The target, endoribonuclease YbeY from Alcaligenaceae: MTRMIPVELDIQFAVSHPDLTSERITLWVQTAVSEATKAYTDAGLSAPYAQAQFTFRFCDTDEAKALNHQYRDKDYATNVLTFEYGIDATETVSSDIIICISVLEAEALEQKKAFLDHAAHLCIHGVLHALGYDHLDEDEAEEMEGLEIDILQHLAIANPYLG

The starting design, a 64-residue minibinder: QEGRLPKPVLANLSPEELIEAFRERSEWAIEHGMPSLPPRVFGERGEYSPEEDRRAFERFLASR

Backbone model:
């Protein structure tokens, strides 16, 4: 709230969706960074970054499939690919977050979620990974999911893990 | 500024050009001492393996 981590955000729409705007994505990302940083200070710690640089790219299935094939040896379009580059010498945490819109639409329909709610969740999820959160074991998963729920609540979006 | 990861230019790139752009950013990061991490998915499909993803990423970077 009172302390803002500078976020340099580059949003690229190779594919667009009428309700998915730069303003909404910016709000989601800024909220995620703010709450993640607050989690450090609430725990009596300092965040390991002083600023963030993210590129969000929204793409079609051909692009998503090509990237997933080359980087993961998987022959399908996945929902998001988050390239984490860590924290550089200027204390900047950086990530490129590539999201396939049609996969998100299909997932939202399947899970009976509003598209924007699902899109917000995936954007926030990617940001938290970029900031160093993980969910490989039960304790990590509870911490990351709890933070996701808190961020989404600030955005008036229901807990995605209840349904 | 020296030591900062360069911002990518992704507009109007083909999938093949994008693949190379992300490789270049990953290689720059490694050269400057940052961790080299495979890209992550929003993956709860049960087939996610961090070790498998790491190996695939390392093979791709080595294929240059």
């Amino acid at each position: 709230m009172t302390r803002m981590i500078p976020v340099e955000l580059d949003i690229q729409f190779a594919v667009s969706h009428p309700d998915l705007t730069s303003e909404r994505i910016t709000l989601w990302v800024q909220t995620a960074v703010s709450e993640a940083t607050k989690a450090y200070t609430d725990a009596g710690l300092s965040a390991p970054y002083a600023q963030a640089q993210f590129t969000f790219r929204f793409c079609d299935t051909d692009e998503a499939k090509a990237l997933n094939h080359q980087y993961r040896d998987k022959d399908y379009a996945t929902n998001v690919l988050t390239f984490e580059y860590g924290i550089d010498a200027t204390e900047t945490v950086s990530s490129d977050i590539i999201i396939c819109i049609s996969v998100l639409e299909a997932e939202a329909l399947e899970q009976k979620k509003a598209f924007l709610d699902h899109a917000a969740h995936l954007c926030i999820h990617g940001v938290l990974h970029a900031l160093g959160y993980d969910h490989l074991d039960e304790d990590e998963a509870e911490e990351m999911e709890g933070l996701e729920i808190d961020i989404l609540q600030h955005l008036a979006i229901a807990n995605p893990y209840l349904g | 500024q020296e030591g900062r990861l360069p911002k990518p230019v992704l507009a109007n790139l083909s999938p093949e050009e994008l693949i190379e752009a992300f490789r270049e950013r990953s290689e720059w990061a490694i050269e400057h001492g940052m961790p080299s991490l495979p890209p992550r998915v929003f993956g709860e499909r049960g087939e996610y393996s961090p070790e498998e993803d790491r190996r695939a990423f390392e093979r791709f970077l080595a294929s240059r």

The site stretched across a target sheet carrying F83, Y85 and D96, a neighbouring helix carrying L67 and Y71, and a histidine-rich patch around H121, H125 and H129. The binder covered it with two helices and long loops. All structures here were predicted, and every binding outcome was computed from them rather than measured. Each variant was made from the template, meaning the best design up to that point.

## Variant 1

Engineered into the starting design, Q1Y, L10Y, L18V and F42W greatly loosened predicted binding. The binder's F42 had rested against the target's H121, L122 and H125. Tryptophan kept those contacts, reached the target's H118 and hydrogen-bonded to H125. However, Y1 let go of the target's T90, Y10 left Q12, and V18 traded R57 for L67. These losses may have outweighed the gains, though no mutation could be blamed alone.

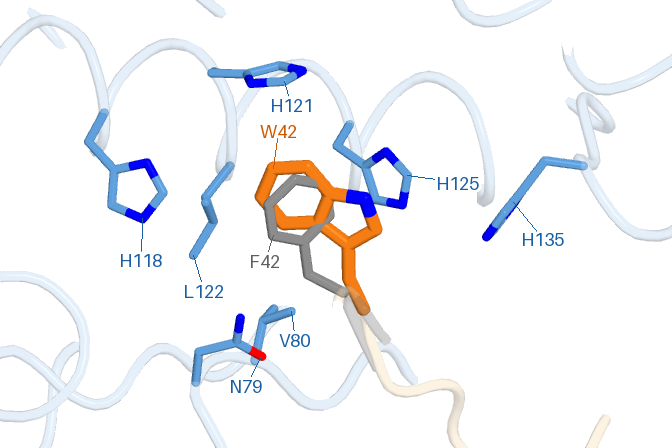
F42W beside the target's H118, H121, L122 and H125, with the old side chain gray, the new one orange and target residues blue. In every panel, a dashed line is a polar contact in that particular model; some don't hold up in repeat predictions, and the text doesn't count them.

## Variant 2

The predicted affinity of the L13I, L18W, F42R and E52R variant was far below the template's. R42 lost the target's H121, and R52 put a positive charge beside the target's K74, formerly a salt-bridge partner, although it paired with D73. I13 gained a backbone hydrogen bond to the target's R57. The bulky W18 spread onto the target's D96 and I98 while the binder's F22 lost both, suggesting competition for space.

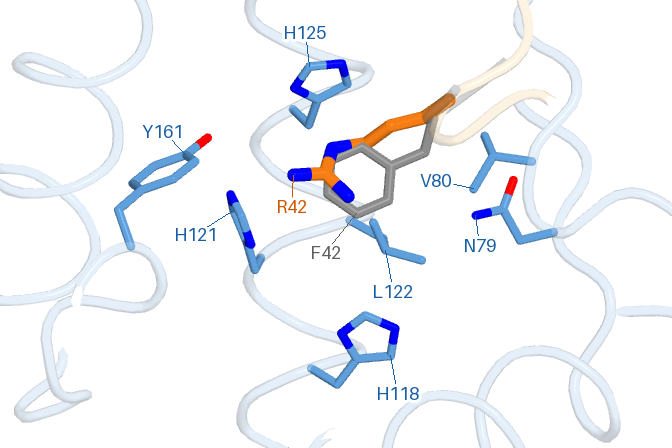
F42R with the target's N79, H121, L122 and H125.

## Variant 3

With A11R, I19V, F22L and S26Y, the binder was expected to bind more tightly. S26 had only grazed the target's Y85. Tyrosine lay against the target's Y71, F83 and Y85 and hydrogen-bonded to the backbone of E84, a natural fit for an aromatic surface with a polar edge. The smaller L22 kept the target's F83 and D96, V19 shifted from A66 to L67, and R11 settled against Q12. Y26 was a plausible contributor, but was not tested alone. All four mutations entered the template.

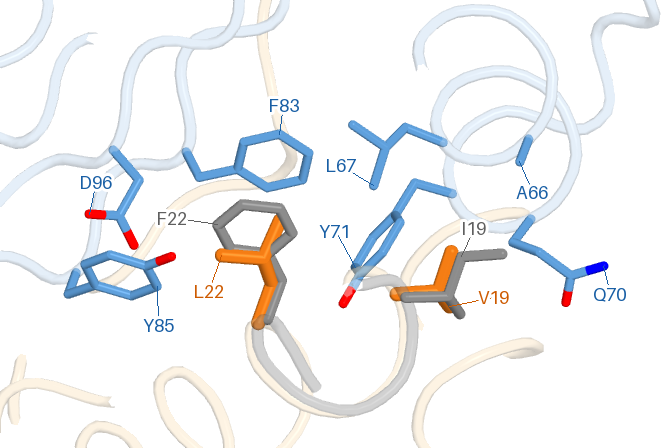
F22L and I19V near the target's L67, Q70, Y71, F83 and D96.

## Variant 4

R25L, R40P, F42L and D53L made predicted binding far looser, and no reliable complex emerged. In the template, R25 had formed a salt bridge with the target's D96, R40 with E84 and D134, and D53 with R72. None of the replacements could do so. Proline also lacks a backbone NH and might have disrupted the main-chain pairing of position 40 with the target's T82, while leucine offered the histidine patch no aromatic ring.

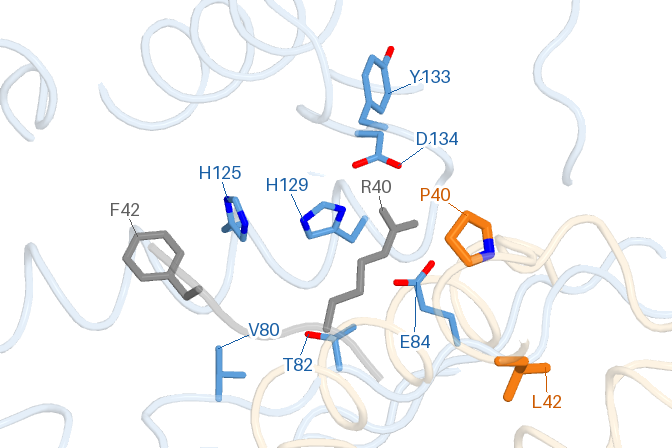
R40P and F42L laid onto the template's pose, near the target's T82, E84, H125, H129 and D134.

## Variant 5

Modelled with the target, the L5I, V19A, R25F and A56L variant seemed a far weaker binder, with no dependable placement. L5 and R25 had both leaned on the target's Y85, V19 on L67 and Q70, and A56 on R72 and D73. Removing R25's charge again, opposite the target's D96, was one possible cause among several changes of size and shape.

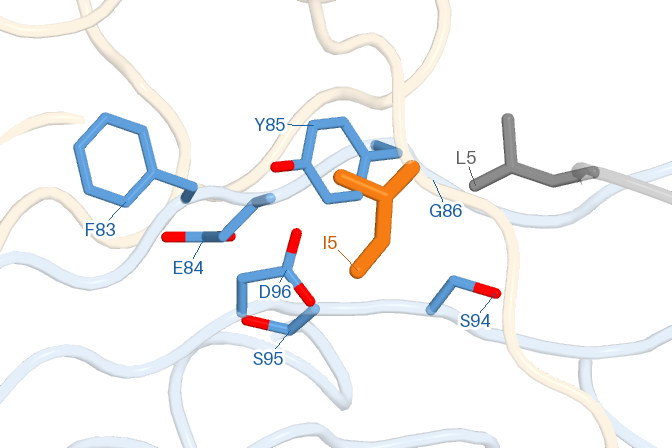
L5I laid onto the template's pose, near the target's Y85, G86 and D96.

## Variant 6

According to the prediction, the L10H and M34W variant bound much worse than the template. Position 10 made little contact before or after. M34, however, had run along the target's Y85, G86, I87 and D88, and tryptophan retained only D88. The binder's G3 also lost its backbone bond to the target's A89. A flexible methionine probably followed this strand better than a broad, rigid ring.

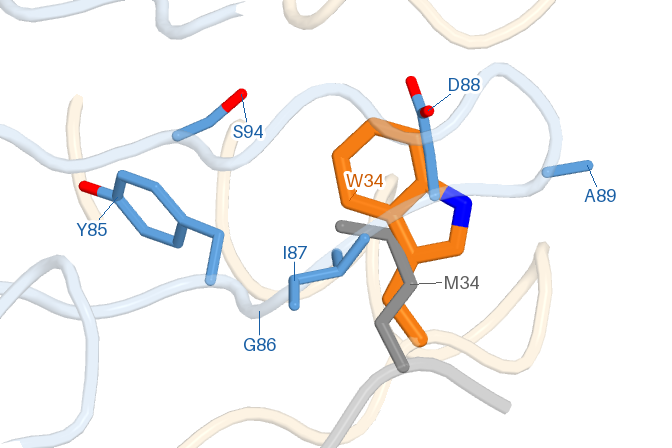
M34W along the target's Y85, G86, I87 and D88.

## Variant 7

Introducing P15I and V41S tightened predicted binding. P15 had touched the target's E63, and isoleucine extended that contact to D62. V41 had packed against the target's R72 and T78, whereas serine hydrogen-bonded to T78, N79 and the backbone of V80. A small hydroxyl seemed suited to this polar spot, but either mutation could have supplied the gain. Both were carried forward.

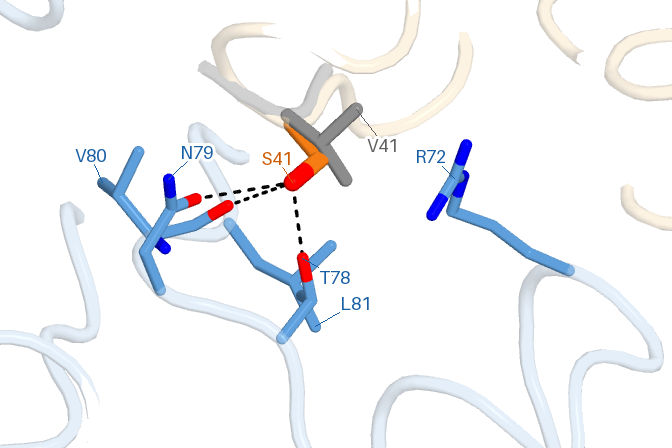
V41S among the target's R72, T78, N79 and V80.

## Variant 8

Predicted affinity with R4Y, R23G, A56R and R59H was much lower than the template's. Y4 kept the target's T90 but lost T92 and the salt bridge to E8, and H59 lost the bridge to D73. G23 preserved a backbone hydrogen bond to the target's Y71. R56 left the target's R72 and D73 for a salt bridge with E84, which apparently did not make up for the losses.

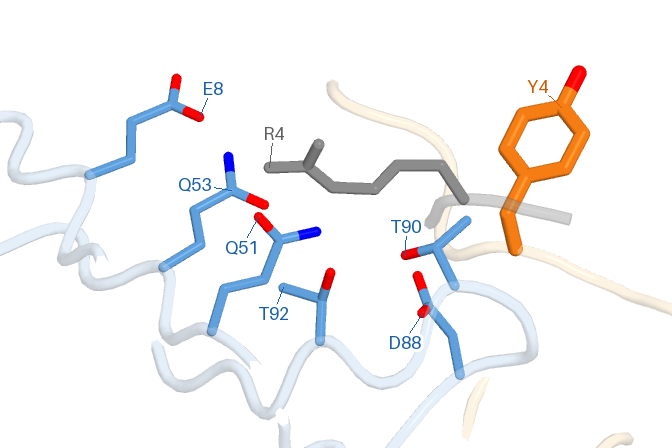
R4Y near the target's E8, T90 and T92.

## Variant 9

With R4Y, Y26F, L37M and P39E, the binder was expected to bind far less tightly, and its position became uncertain. Y26F removed the hydroxyl available to the backbone of the target's E84, the residue L37 also lay against. R4Y again removed a positive charge. P39E put a carboxylate where proline had met the target's Y71 and F83, probably a poor setting for a charge.

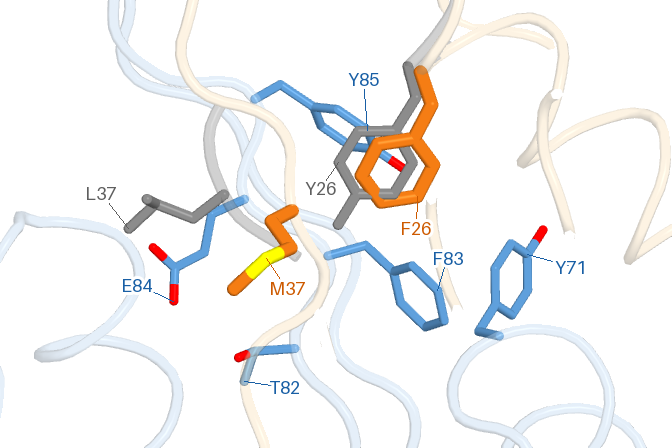
Y26F and L37M with the target's Y71, F83, E84 and Y85.

## Variant 10

G3Q and F57S gave a design predicted to be far looser than the template, without a trustworthy docking. G3 had made a main-chain hydrogen bond with the target's A89, perhaps using a conformation that favors glycine. The binder's F57 had covered part of the target's Y71, which serine was likely too small to do. Either loss could have mattered.

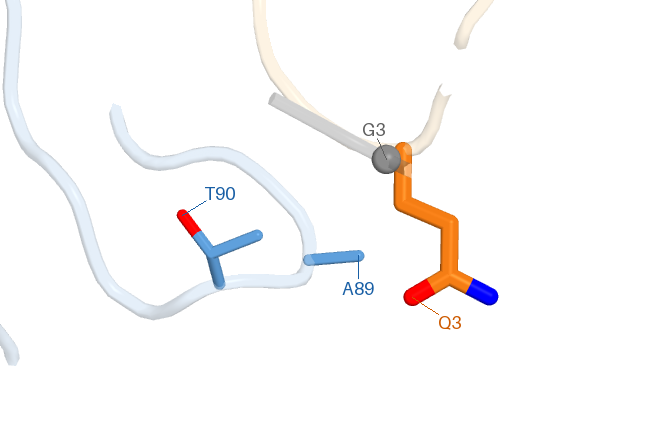
G3Q beside the target's A89 and T90.

## Variant 11

In the modelled complex, the G3H and P35T variant appeared to be a weaker binder. H3 lost the backbone bond to the target's A89, and the binder's Q1 and R4 slipped off the target's T90 and T92, respectively. T35 exchanged the target's G86 for Y85 and a hydrogen bond to the E84 backbone. Both replacements of G3 had now accompanied a decline, consistent with a preference for glycine.

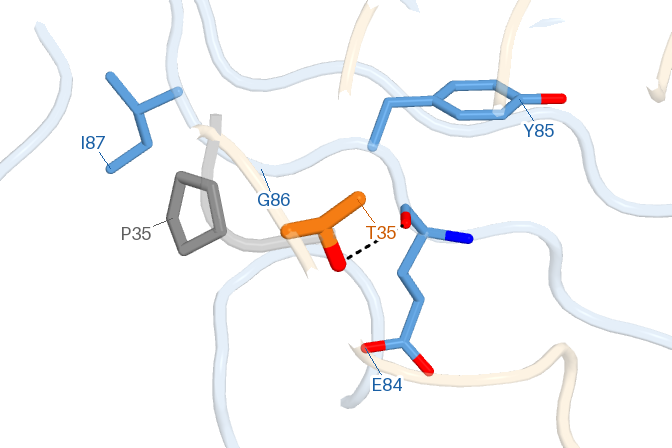
P35T with the target's E84, Y85 and G86.

## Variant 12

The prediction had the R23K, A29K, E47S and F57Y variant binding much worse than the template, with no convincing arrangement on the target. A29 had sat against the target's Y85, where lysine may have been too long. R23 and F57 had both engaged the target's Y71, and their replacements were conservative. E47 had no stable partner. The old contacts did not settle the cause.

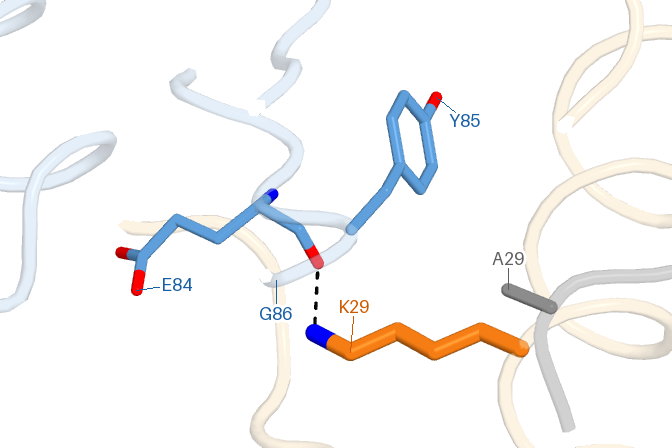
A29K near the target's E84, Y85 and G86.

## Variant 13

Built into the template, L37M, S41A, E47R and R59K roughly preserved predicted binding, and were not adopted. M37 kept the backbone pairing with the target's E84, K59 kept the salt bridge to D73, and position 47 stayed unengaged. A41 still touched the target's T78 but lost serine's hydrogen bonds. Those bonds therefore seemed dispensable, and any benefit of V41S might have come from smaller size.

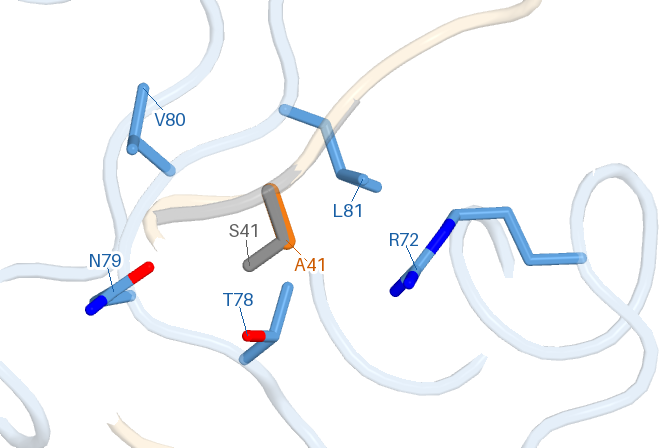
S41A among the target's T78, N79 and V80.

## Variant 14

The computed affinity of the E44N and D53N variant was about the same as the template's, which stayed in place. Both acids had formed salt bridges with the target's R72, and E44 had also hydrogen-bonded to Y76 and T78. N44 disengaged, while N53 and the binder's S41 hydrogen-bonded to the target's R72. Neutral partners apparently sufficed, perhaps because water competes with surface salt bridges.

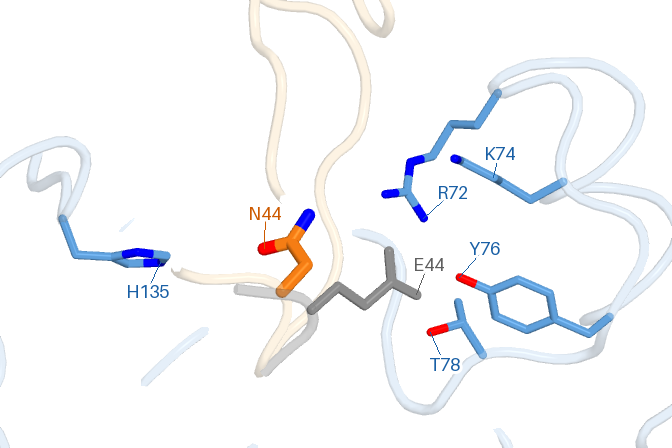
E44N near the target's R72, Y76 and T78.

## Variant 15

With R11H and R40A, the binder was expected to bind about as tightly, and the template was retained. H11 lost a salt bridge to the target's D10. A40 gave up the target's E84, D134 and H129 but kept its main-chain hydrogen bond with T82. Set beside R40P, this suggested that the backbone mattered more here than the charge.

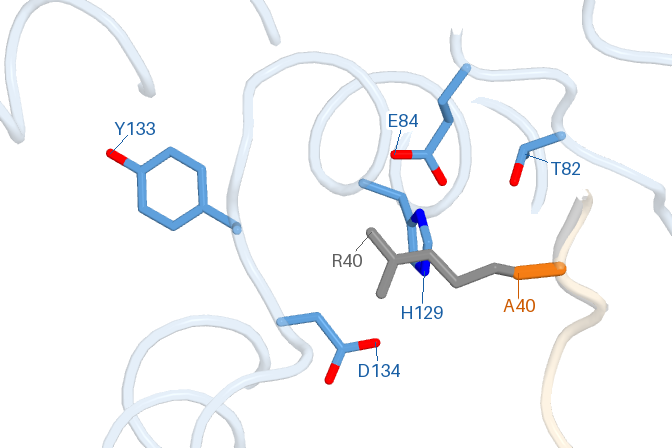
R40A with the target's T82, E84, H129 and D134.

## Variant 16

Q1A, R4Q, E44Q and D53N left predicted binding looser than the template's. A1 lost the target's T90, and Q4 lost the E8 salt bridge and only skimmed T90 and T92. Q44 disengaged, and N53 hardly reached the target's R72. Since neutralizing positions 44 and 53 had been tolerated before, the N-terminal mutations were the likelier cause, though the weakened R72 contact may have contributed.

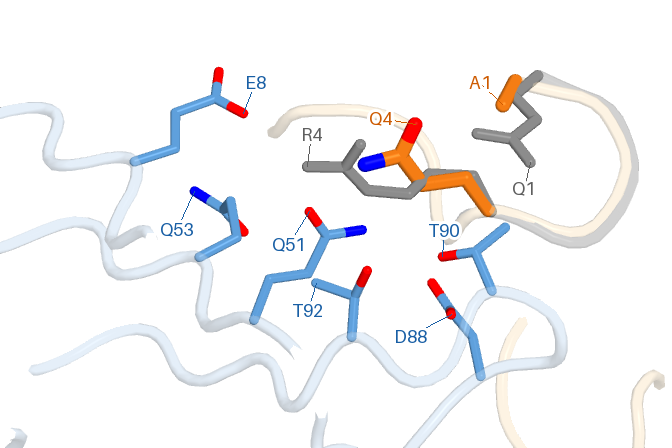
R4Q and Q1A near the target's E8, T90 and T92.

## The final design and what the target wants

The best design was variant 7, carrying A11R, P15I, I19V, F22L, S26Y and V41S. It had a confidently modelled interface and was predicted to bind far better than the start.

Its sequence: QEGRLPKPVLRNLSIEELVEALRERYEWAIEHGMPSLPPRSFGERGEYSPEEDRRAFERFLASR

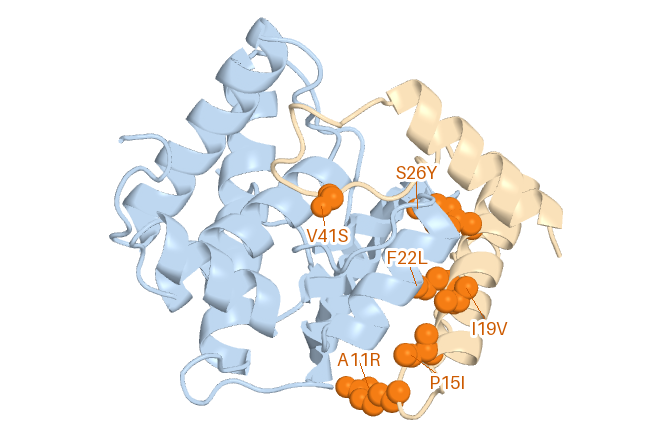
The final complex, with the target pale blue, the binder pale orange and side chains that differ from the start as orange spheres.

The predictions favored covering the target's L67, Y71, F83 and Y85 with hydrophobic and aromatic side chains: leucine at binder position 22, tyrosine at 26, proline at 39 and phenylalanine at 57. They also favored flexible M34 along the target's strand, F42 at the histidine patch, and isoleucine at 15 together with a small residue at 41. Most of these preferences were inferred from combined mutations.

Main-chain hydrogen bonds from binder positions 3, 37 and 40 to the target's A89, E84 and T82 appeared worth preserving. Among the charges, the predictions favored keeping R4 opposite the target's E8 and R25 opposite D96. The binder's charges at 11, 40, 44 and 53 looked replaceable, and lysine served at 59.

The changes to avoid, on the same evidence, were a side chain at 3, proline at 40, a charge at 39, and added bulk at 29, 34 or 56.